The target is the WXG100 family type VII secretion target from Eubacteriales.

Target sequence: MAEEKELYVVSAQLQALSEKLEGMQRTAAGCCDMLDQKAAELENFFAGRGGAALQKHFRRETECCREEMEGLHDYAERLQKIAAEYEAAEKENRNGAEGT

Starting antibody Fv, numbered sequentially along each chain: VH: DVQLQESGPSLVKPSQTLSLTCSVTGDVISDAAWSWIRKFPGNRLEYMGYVNSDGYTYYNPSLKSRISITRDTSKNQYYLDLNSVTTEDTATYYCANLFLNYWGQGTLVTVSA VL: DIVLTQSPATLSVTPGNSVSLSCRASQSIKSHVHWYQQKSHESPRLLIKYADILASGIPSRFSGSGSGTDFTLSINSVETEDFGMYFCQQSSREPLTFGGGTKLEIK

Here is the predicted structure of the unmutated complex.
């Protein structure tokens, strides 16, 4: 009973953590978009005097950051799978008790 | 435990701003991310945008500068403003969390002269 | 935008039989697809998350599979309460997008 309740709480906590991590990833991706926007504005403002070189540098950095942020999506998915394993374990404990 | 409820006018005239409120219970608005979705006649769903826990907003490019999503943490509410509406904006509007596992009941908004 | 194409548009089935609903993405979304059921005058209900994880409280006759671009929702032994609209949704890239839906109806 206490262990069964504890497994449910852990699963809910893992699901909440997964959702929070996905939210954090989207904020980070939004920052990358903002940097791309600002770099494009800078190129337009300083066309031909190094603005293009600066924009190219920023785009390379934000592309790298975006690739790393995609790993957070995969991590969030793994947390959901772990949560599902806890729920499955709780269900098997309940079924075993009922089957006897 | 988390519950969402849409409120606002059911009829809006063309060129006006459609304004909706989502009231949230069972969670603190600043601790999560919250979305607006709409369903057009004919069962087409469109994701409109979200506001993240940090206040960062994302808007579907299809809505461009017409959309604004804001929140009031003291009232535990978040809002949709859609400017310059046309009859093509007639839809059922839903509020939901970012991951779309908690949805409001939906509110039909008709844009008509 | 990532386009999700659902087929068939309508699927007629006799209760007790099994069905599979298809969702195809215009580019790889790994396993970041989710399935919803929506009945008339109701809000969407999450069934499957991340391609194959059954959402809490959803009957085990529902299951999901696939990765990359091709995804399937399976309903084993359809019950009368299962009739309605089914949507897939991707969370890999913004904007989040939905499929056009499959209507499951009684044969």
């Amino acid at each position: 009973m206490a262990e069964e309740k504890e497994l449910y709480v852990v699963s809910a906590q893992l699901q909440a953590l997964s959702e929070k991590l996905e939210g954090m990833q989207r904020t980070a991706a939004g920052c990358c978009d903002m940097l791309d926007q600002k770099a494009a504005e800078l190129e337009n403002f300083f066309a031909g005097r190094g603005g293009a070189a600066l924009q190219k540098h920023f785009r390379r950095e934000t592309e790298c950051c975006r690739e790393e942020m995609e790993g957070l999506h995969d991590y969030a998915e793994r947390l959901q799978k772990i949560a599902a394993e806890y729920e499955a374990a709780e269900k098997e404990n309940r079924n075993g008790a009922e089957g006897t | 435990d988390v519950q969402l409820q849409e409120s606002g006018p059911s009829l809006v005239k063309p060129s006006q701003t459609l304004s909706l409120t989502c009231s949230v219970t069972g969670d603190v608005i600043s601790d999560a991310a919250w979305s607006w979705i709409r369903k057009f006649p004919g069962n087409r769903l469109e994701y409109m945008g979200y506001v993240n826990s940090d206040g960062y907003t994302y808007y579907n490019p299809s809505l461009k500068s017409r959309i604004s999503i804001t929140r009031d943490t003291s009232k535990n509410q978040y809002y949709l403003d859609l400017n310059s509406v046309t009859t093509e904006d007639t839809a059922t509007y839903y509020c939901a969390n970012l991951f779309l596992n908690y949805w409001g009941q939906g509110t039909l908004v008709t844009v008509s002269a | 935008d990532i386009v999700l194409t659902q087929s068939p548009a309508t699927l007629s089935v006799t209760p007790g039989n099994s069905v599979s609903l298809s969702c195809r993405a215009s580019q790889s979304i790994k396993s970041h697809v989710h399935w919803y059921q929506q009945k008339s005058h109701e809000s969407p209900r999450l069934l499957i998350k991340y391609a194959d994880i059954l959402a809490s409280g959803i009957p085990s006759r529902f299951s999901g599979s696939g990765s990359g671009t091709d995804f399937t929702l399976s309903i084993n032994s359809v019950e009368t309460e299962d009739f309605g609209m089914y949507f897939c949704q991707q969370s890999s890239r913004e904007p989040l997008t939905f499929g056009g839906g499959t209507k499951l109806e009684i044969k």

All structures and binding effects described here are inferred by computation, not observed in experiments.

## Mutant 1: light position 53

Light I53N is expected to weaken the complex relative to the reference, the best design so far, which here is the starting Fv. Ile53, in CDR-L2, rests against target Gln80 and Lys81. The mutant cannot be placed reliably, so its contacts are unknown, but a polar amide may be a poor partner for the hydrocarbon stems of these side chains.

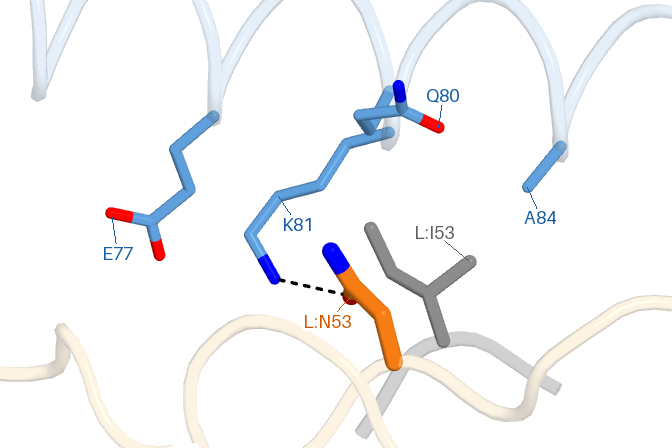
Light I53N near target Glu77, Gln80, Lys81 and Ala84, with the old side chain in gray, the new one in orange and target residues in blue. Only one of the repeated predictions is pictured each time, with dashes for its possible hydrogen bonds; only those that persist from model to model count as bonds in the text.

## Mutant 2: light positions 50 and 96

Built from the reference, the mutant with light Y50E and L96H is predicted to be a far weaker binder. Tyr50, in CDR-L2, hydrogen-bonds to target Glu22 and lies against Glu77 and Gln80, while Leu96, in CDR-L3, only grazes target Arg26. No dependable binding geometry emerges. Replacing the ring with a negative charge near two glutamates is plausibly costly, although L96H may also contribute.

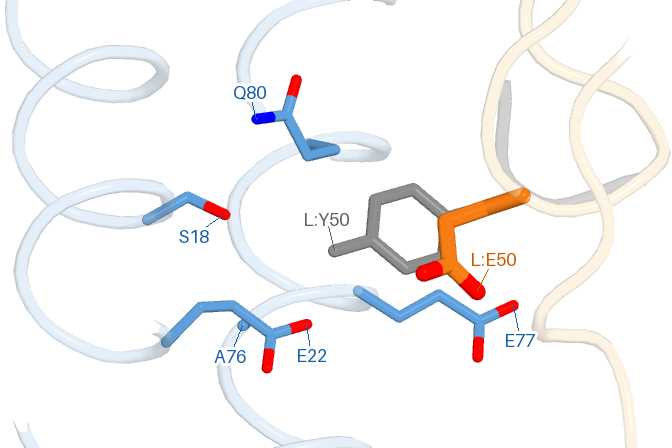
Light Y50E, overlaid on the reference pose, near target Glu22, Glu77 and Gln80.

## Mutant 3: light positions 92 and 93

With light S92F and R93S, the complex is likely about as tight as with the reference. In CDR-L3, Ser92 skims target His73, whereas Phe92 hydrogen-bonds to it through the backbone. Ser93 keeps no steady contact in place of the Arg93 salt bridge to target Glu70, and heavy Asn101 loses its hydrogen bond to target Glu19. The bridge appears dispensable, or its loss is offset.

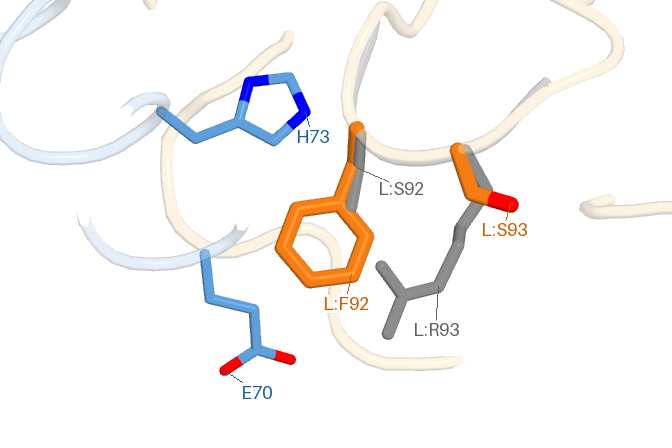
Light S92F and R93S with target Glu70 and His73.

## Mutant 4: heavy position 99 and light position 96

Heavy F99R with light L96Q is expected to weaken the complex greatly. Phe99, in CDR-H3, sits against target Glu19 and Glu22, and Leu96 lies at the edge of target Arg26. Arginine might seem a natural match for two glutamates, yet the mutant's position on the target is unresolved, and the damage cannot be assigned to either substitution.

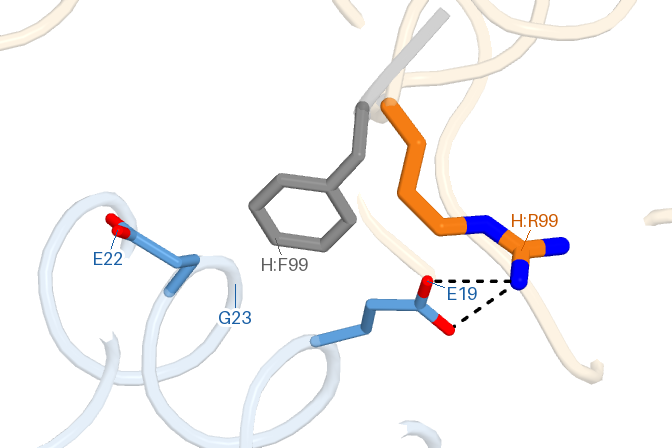
Heavy F99R with target Glu19, Glu22 and Gly23.

## Mutant 5: heavy position 99

The heavy F99N mutant is predicted to bind about as strongly as the reference. Asn99 retains contact with target Glu19 but not Glu22. Light His32 gains a hydrogen bond to target Asp74, and the backbone bond of light Ser91 moves from target Arg26 to His73. Hydrogen bonds from heavy Asn101 to target Glu19 and from light Lys49 to target Gln15 disappear. Position 99 therefore seems not to need an aromatic ring.

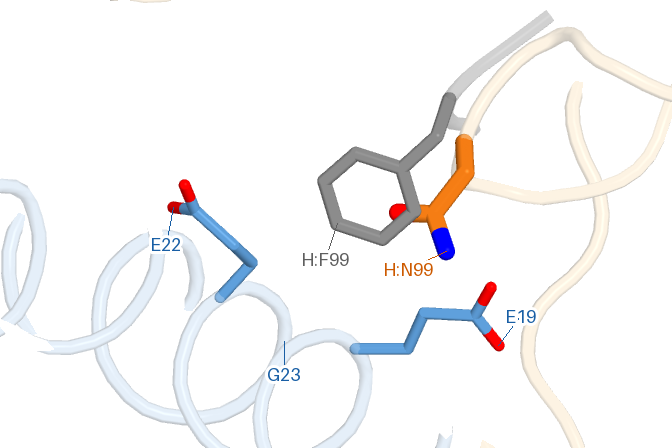
Heavy F99N with target Glu19, Glu22 and Gly23.

## Mutant 6: heavy positions 50 and 99

The complex bearing heavy Y50F and F99L is likely tighter than with the reference, and this mutant becomes the new reference. Phe50, in CDR-H2, lies against target Arg26 as tyrosine does, and Leu99 preserves the contacts with target Glu19 and Glu22.

The differences arise nearby. Heavy framework Tyr47 now hydrogen-bonds to target Arg26, and light Leu96 settles against it. The light Ser91 backbone switches from Arg26 to target His73, and heavy Asn101 releases target Glu19. A better fit around Arg26 may explain the gain, but neither substitution can be credited alone.

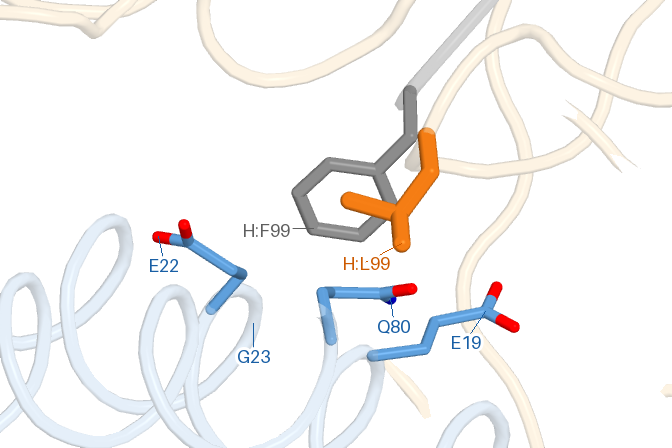
Heavy F99L with target Glu19, Glu22, Gly23 and Gln80.

## Mutant 7: heavy position 99

Heavy L99P is expected to weaken the complex severely. Leu99 contacts target Glu19 and Glu22, whereas the proline mutant has no trustworthy placement. Since the small asparagine is tolerated here, size is an unlikely explanation. Proline restricts the backbone and removes its amide hydrogen, which may distort CDR-H3.

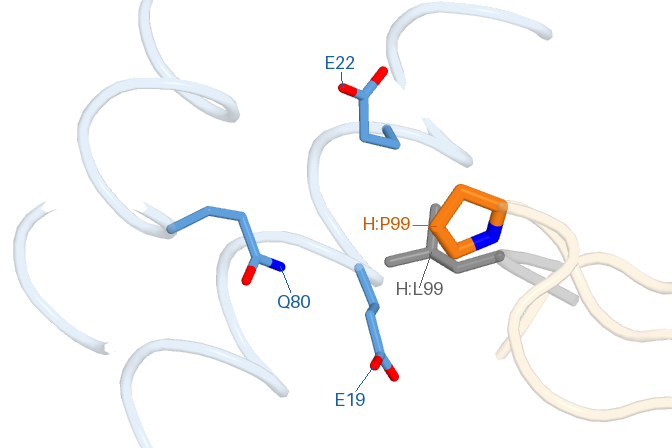
Heavy L99P with target Glu19, Glu22 and Gln80.

## Mutant 8: light positions 30 and 53

Combining light K30P and I53F gives a mutant predicted to bind far more weakly than the reference. Lys30, in CDR-L1, forms salt bridges with target Glu70 and Asp74, and Ile53 meets target Gln80 and Lys81. How the mutant would dock is uncertain. Proline removes a charge and could bend the loop, while phenylalanine could crowd the target helix. Either or both may be responsible.

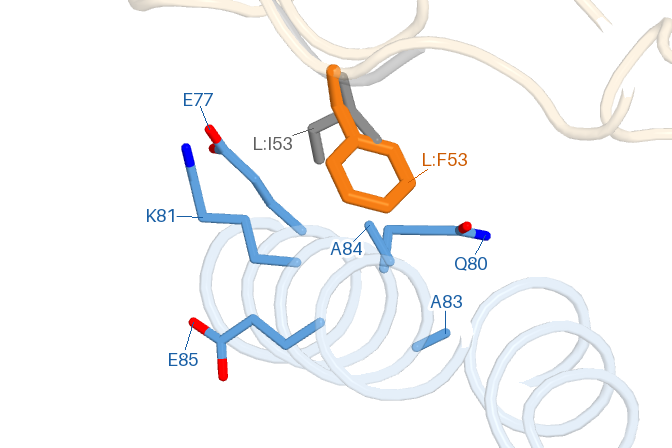
Light I53F, overlaid on the reference pose, near target Glu77, Gln80, Lys81 and Ala84.

## Mutant 9: light position 32

With light H32R, the complex is likely tighter, and the substitution is carried forward. In the reference, His32 of CDR-L1 hydrogen-bonds to target His73 and Glu77 and leans on His73. Arg32 keeps that packing and trades the hydrogen bonds for salt bridges to target Glu70 and Asp74. Its length and positive charge appear to suit this acidic patch better than a short, mostly neutral histidine.

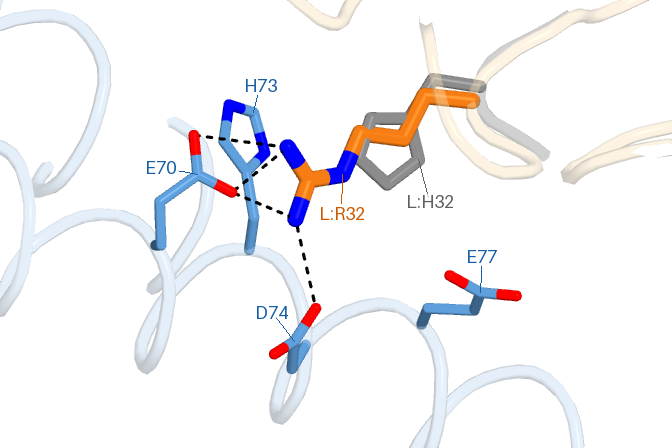
Light H32R with target Glu70, His73, Asp74 and Glu77.

## Mutant 10: light position 96

Light L96F is expected to weaken the complex. Both residues lie against target Arg26, but with phenylalanine, heavy Tyr47 loses its hydrogen bond to that arginine and the heavy Asp31 backbone loses its bond to target Lys20. Light Ser91 and Glu94 gain contacts with Arg26, and heavy Asn97 bonds to target Glu19, apparently without compensating. The larger ring may disturb the fit around Arg26.

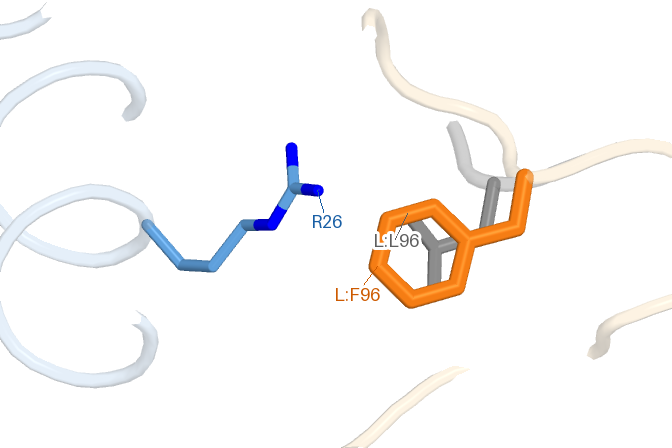
Light L96F with target Arg26.

## Mutant 11: heavy position 29

The heavy I29D mutant is predicted to be neither a stronger nor a weaker binder than the reference. Ile29, in CDR-H1, has no lasting target contact, whereas Asp29 forms a salt bridge with target Lys20. Heavy Asp31 also bridges to Lys20, replacing its backbone bond. Heavy Leu98 gains a backbone bond to target Arg26 but leaves Glu22. The new charge pairs may only repay the cost of displacing water from them.

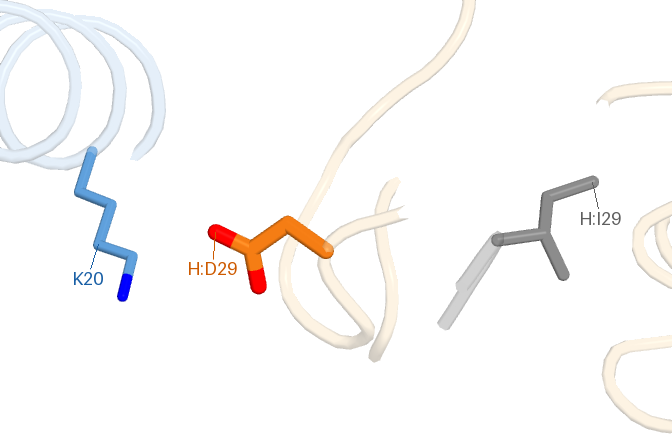
Heavy I29D with target Lys20, the reference binder being overlaid on the new pose.

## Mutant 12: light positions 53 and 94

The complex bearing light I53A and E94D is likely tighter, and this mutant replaces the reference. Ala53 gives up contact with target Gln80 but still meets Lys81, to which light Tyr50 gains a backbone-mediated hydrogen bond. In CDR-L3, Asp94 keeps the salt bridge that Glu94 makes with target Arg26. A small nonpolar residue at 53 may let CDR-L2 sit closer, though the shorter acid at 94 could equally account for the gain.

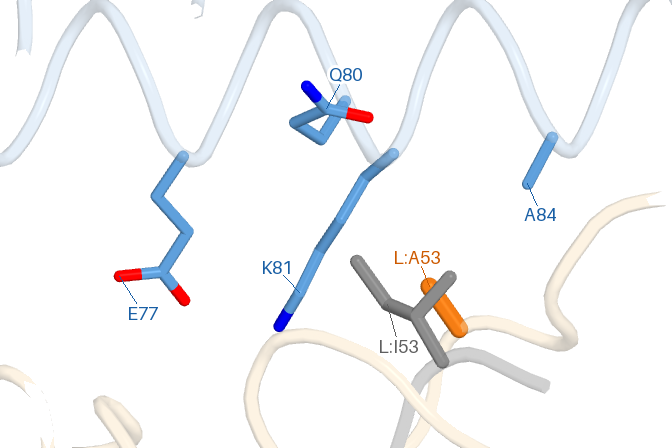
Light I53A with target Glu77, Gln80, Lys81 and Ala84.

## Mutant 13: light positions 30 and 91

Light K30H with S91L is expected to leave binding essentially unchanged. His30 has no steady contact in place of the lysine's bridges to target Glu70 and Asp74. Leu91, in CDR-L3, only brushes target Glu22 and His73, and light Ser92 takes over the backbone bond to His73. The heavy Leu98 backbone gains a bond to target Glu19. Light Arg32 already engages both acids, which may make Lys30 partly redundant.

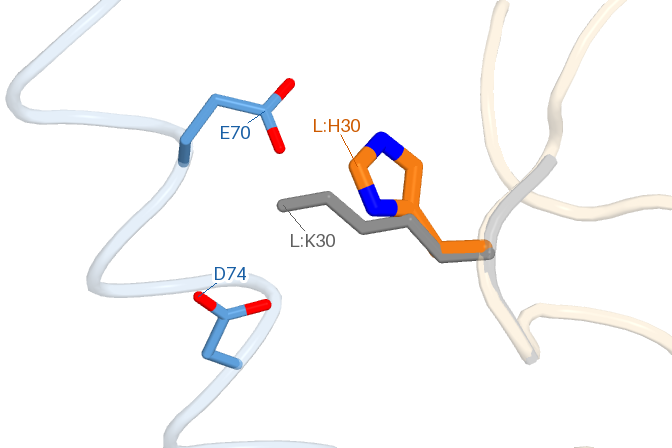
Light K30H with target Glu70 and Asp74.

## Mutant 14: light position 32

Built from the reference, the light R32Y mutant is predicted to bind about equally well. The salt bridges to target Glu70 and Asp74 give way to a hydrogen bond with Glu70. The ring lies against target His73 and Glu77, and light Ser31 gains a hydrogen bond to Glu77. Positive charge thus appears optional here if a long side chain still reaches Glu70 and covers His73.

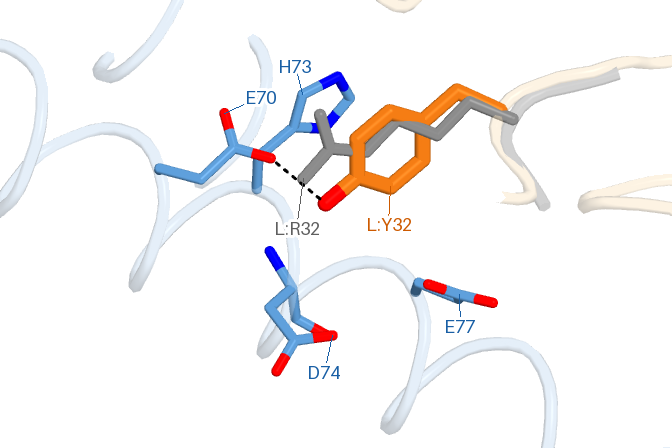
Light R32Y with target Glu70, His73, Asp74 and Glu77.

## Mutant 15: heavy position 50 and light position 32

With heavy F50Y and light R32H, which restore two starting residues, the complex is likely much looser. Tyr50 still rests on target Arg26, while His32 keeps only the packing on target His73 and loses both salt bridges. Heavy Leu98 leaves target Glu19 and gains contact with Arg26, and heavy Asn52 bonds to the backbone of target Gly23. The result agrees with the earlier preference for arginine over histidine, but the share due to F50Y is not isolated.

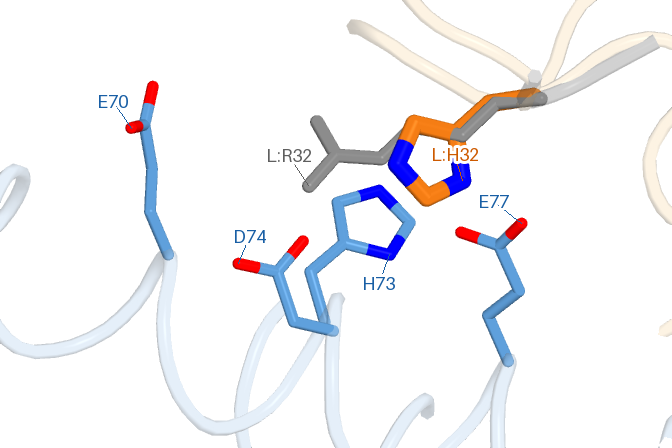
Light R32H with target Glu70, His73, Asp74 and Glu77.

## Mutant 16: heavy position 99

Heavy L99Y is expected to leave the complex about as stable as the reference. Tyr99 keeps the contacts with target Glu19 and Glu22, extends to Ser18 and Gln80, and hydrogen-bonds to Ser18. Heavy Asn97 and the Leu98 backbone gain bonds to target Glu19. However, light Tyr50 loses its bond to target Glu22, and light Ser91 loses its bond to target His73. These gains and losses may cancel.

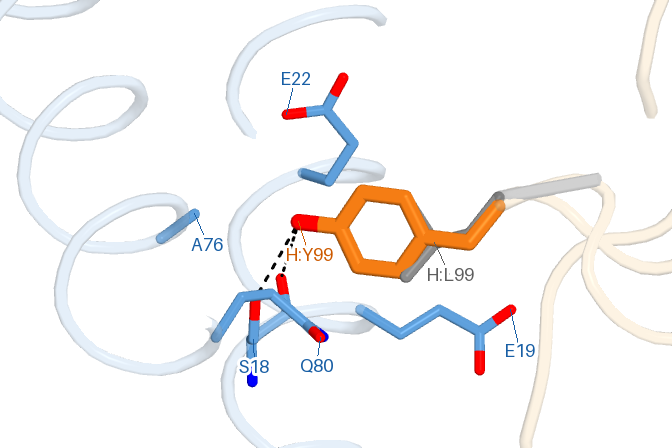
Heavy L99Y with target Ser18, Glu19, Glu22 and Gln80.

## The resulting design

The best design is mutant 12, which carries heavy Y50F and F99L and light H32R, I53A and E94D. It is predicted to bind far better than the starting Fv, with moderate confidence in the modelled interface.

Its sequence is: VH: DVQLQESGPSLVKPSQTLSLTCSVTGDVISDAAWSWIRKFPGNRLEYMGFVNSDGYTYYNPSLKSRISITRDTSKNQYYLDLNSVTTEDTATYYCANLLLNYWGQGTLVTVSA VL: DIVLTQSPATLSVTPGNSVSLSCRASQSIKSRVHWYQQKSHESPRLLIKYADALASGIPSRFSGSGSGTDFTLSINSVETEDFGMYFCQQSSRDPLTFGGGTKLEIK

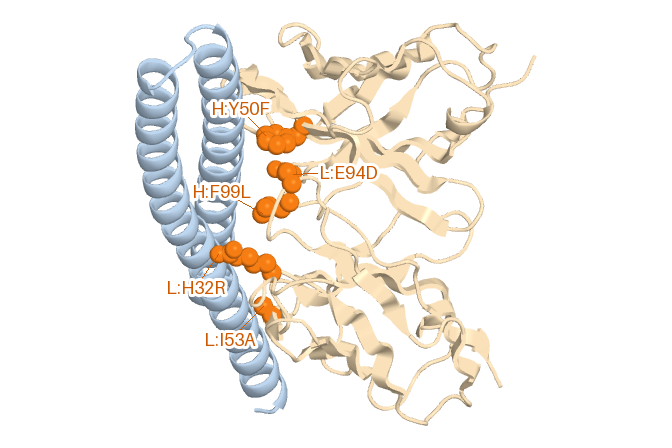
The whole complex, with the target in pale blue, the binder in pale orange and side chains that differ from the start as orange spheres.

## What the predictions favor

The predictions favor a binder that spans two helical stretches of the target. On the first, target Arg26 is held by packing from heavy Phe50 and light Leu96, a hydrogen bond from heavy Tyr47 and a salt bridge from light Asp94. Heavy Leu98 and Leu99 cover target Glu19 and Glu22, and position 99 also accepts other neutral side chains, from asparagine to tyrosine. Heavy Asn52 and Tyr56 meet target Thr27, though neither is varied here.

On the second stretch, target Glu70, His73 and Asp74 favor a long hydrogen-bond donor at light 32, either arginine or tyrosine. Light Tyr50 links the two stretches through target Glu22, Glu77 and Gln80. Beside target Lys81, the favored design pairs light Asp52 with a small nonpolar residue at 53.

The predictions argue against proline at heavy 99, asparagine at light 53, phenylalanine at light 96 and a return to histidine at light 32. Heavy Arg99 and light Pro30, Glu50, Phe53, His96 and Gln96 are suspect, but each appears only alongside another substitution. Extra contacts are no guarantee of improvement, since neither added salt bridges to target Lys20 nor a wider footprint at heavy 99 raises predicted binding.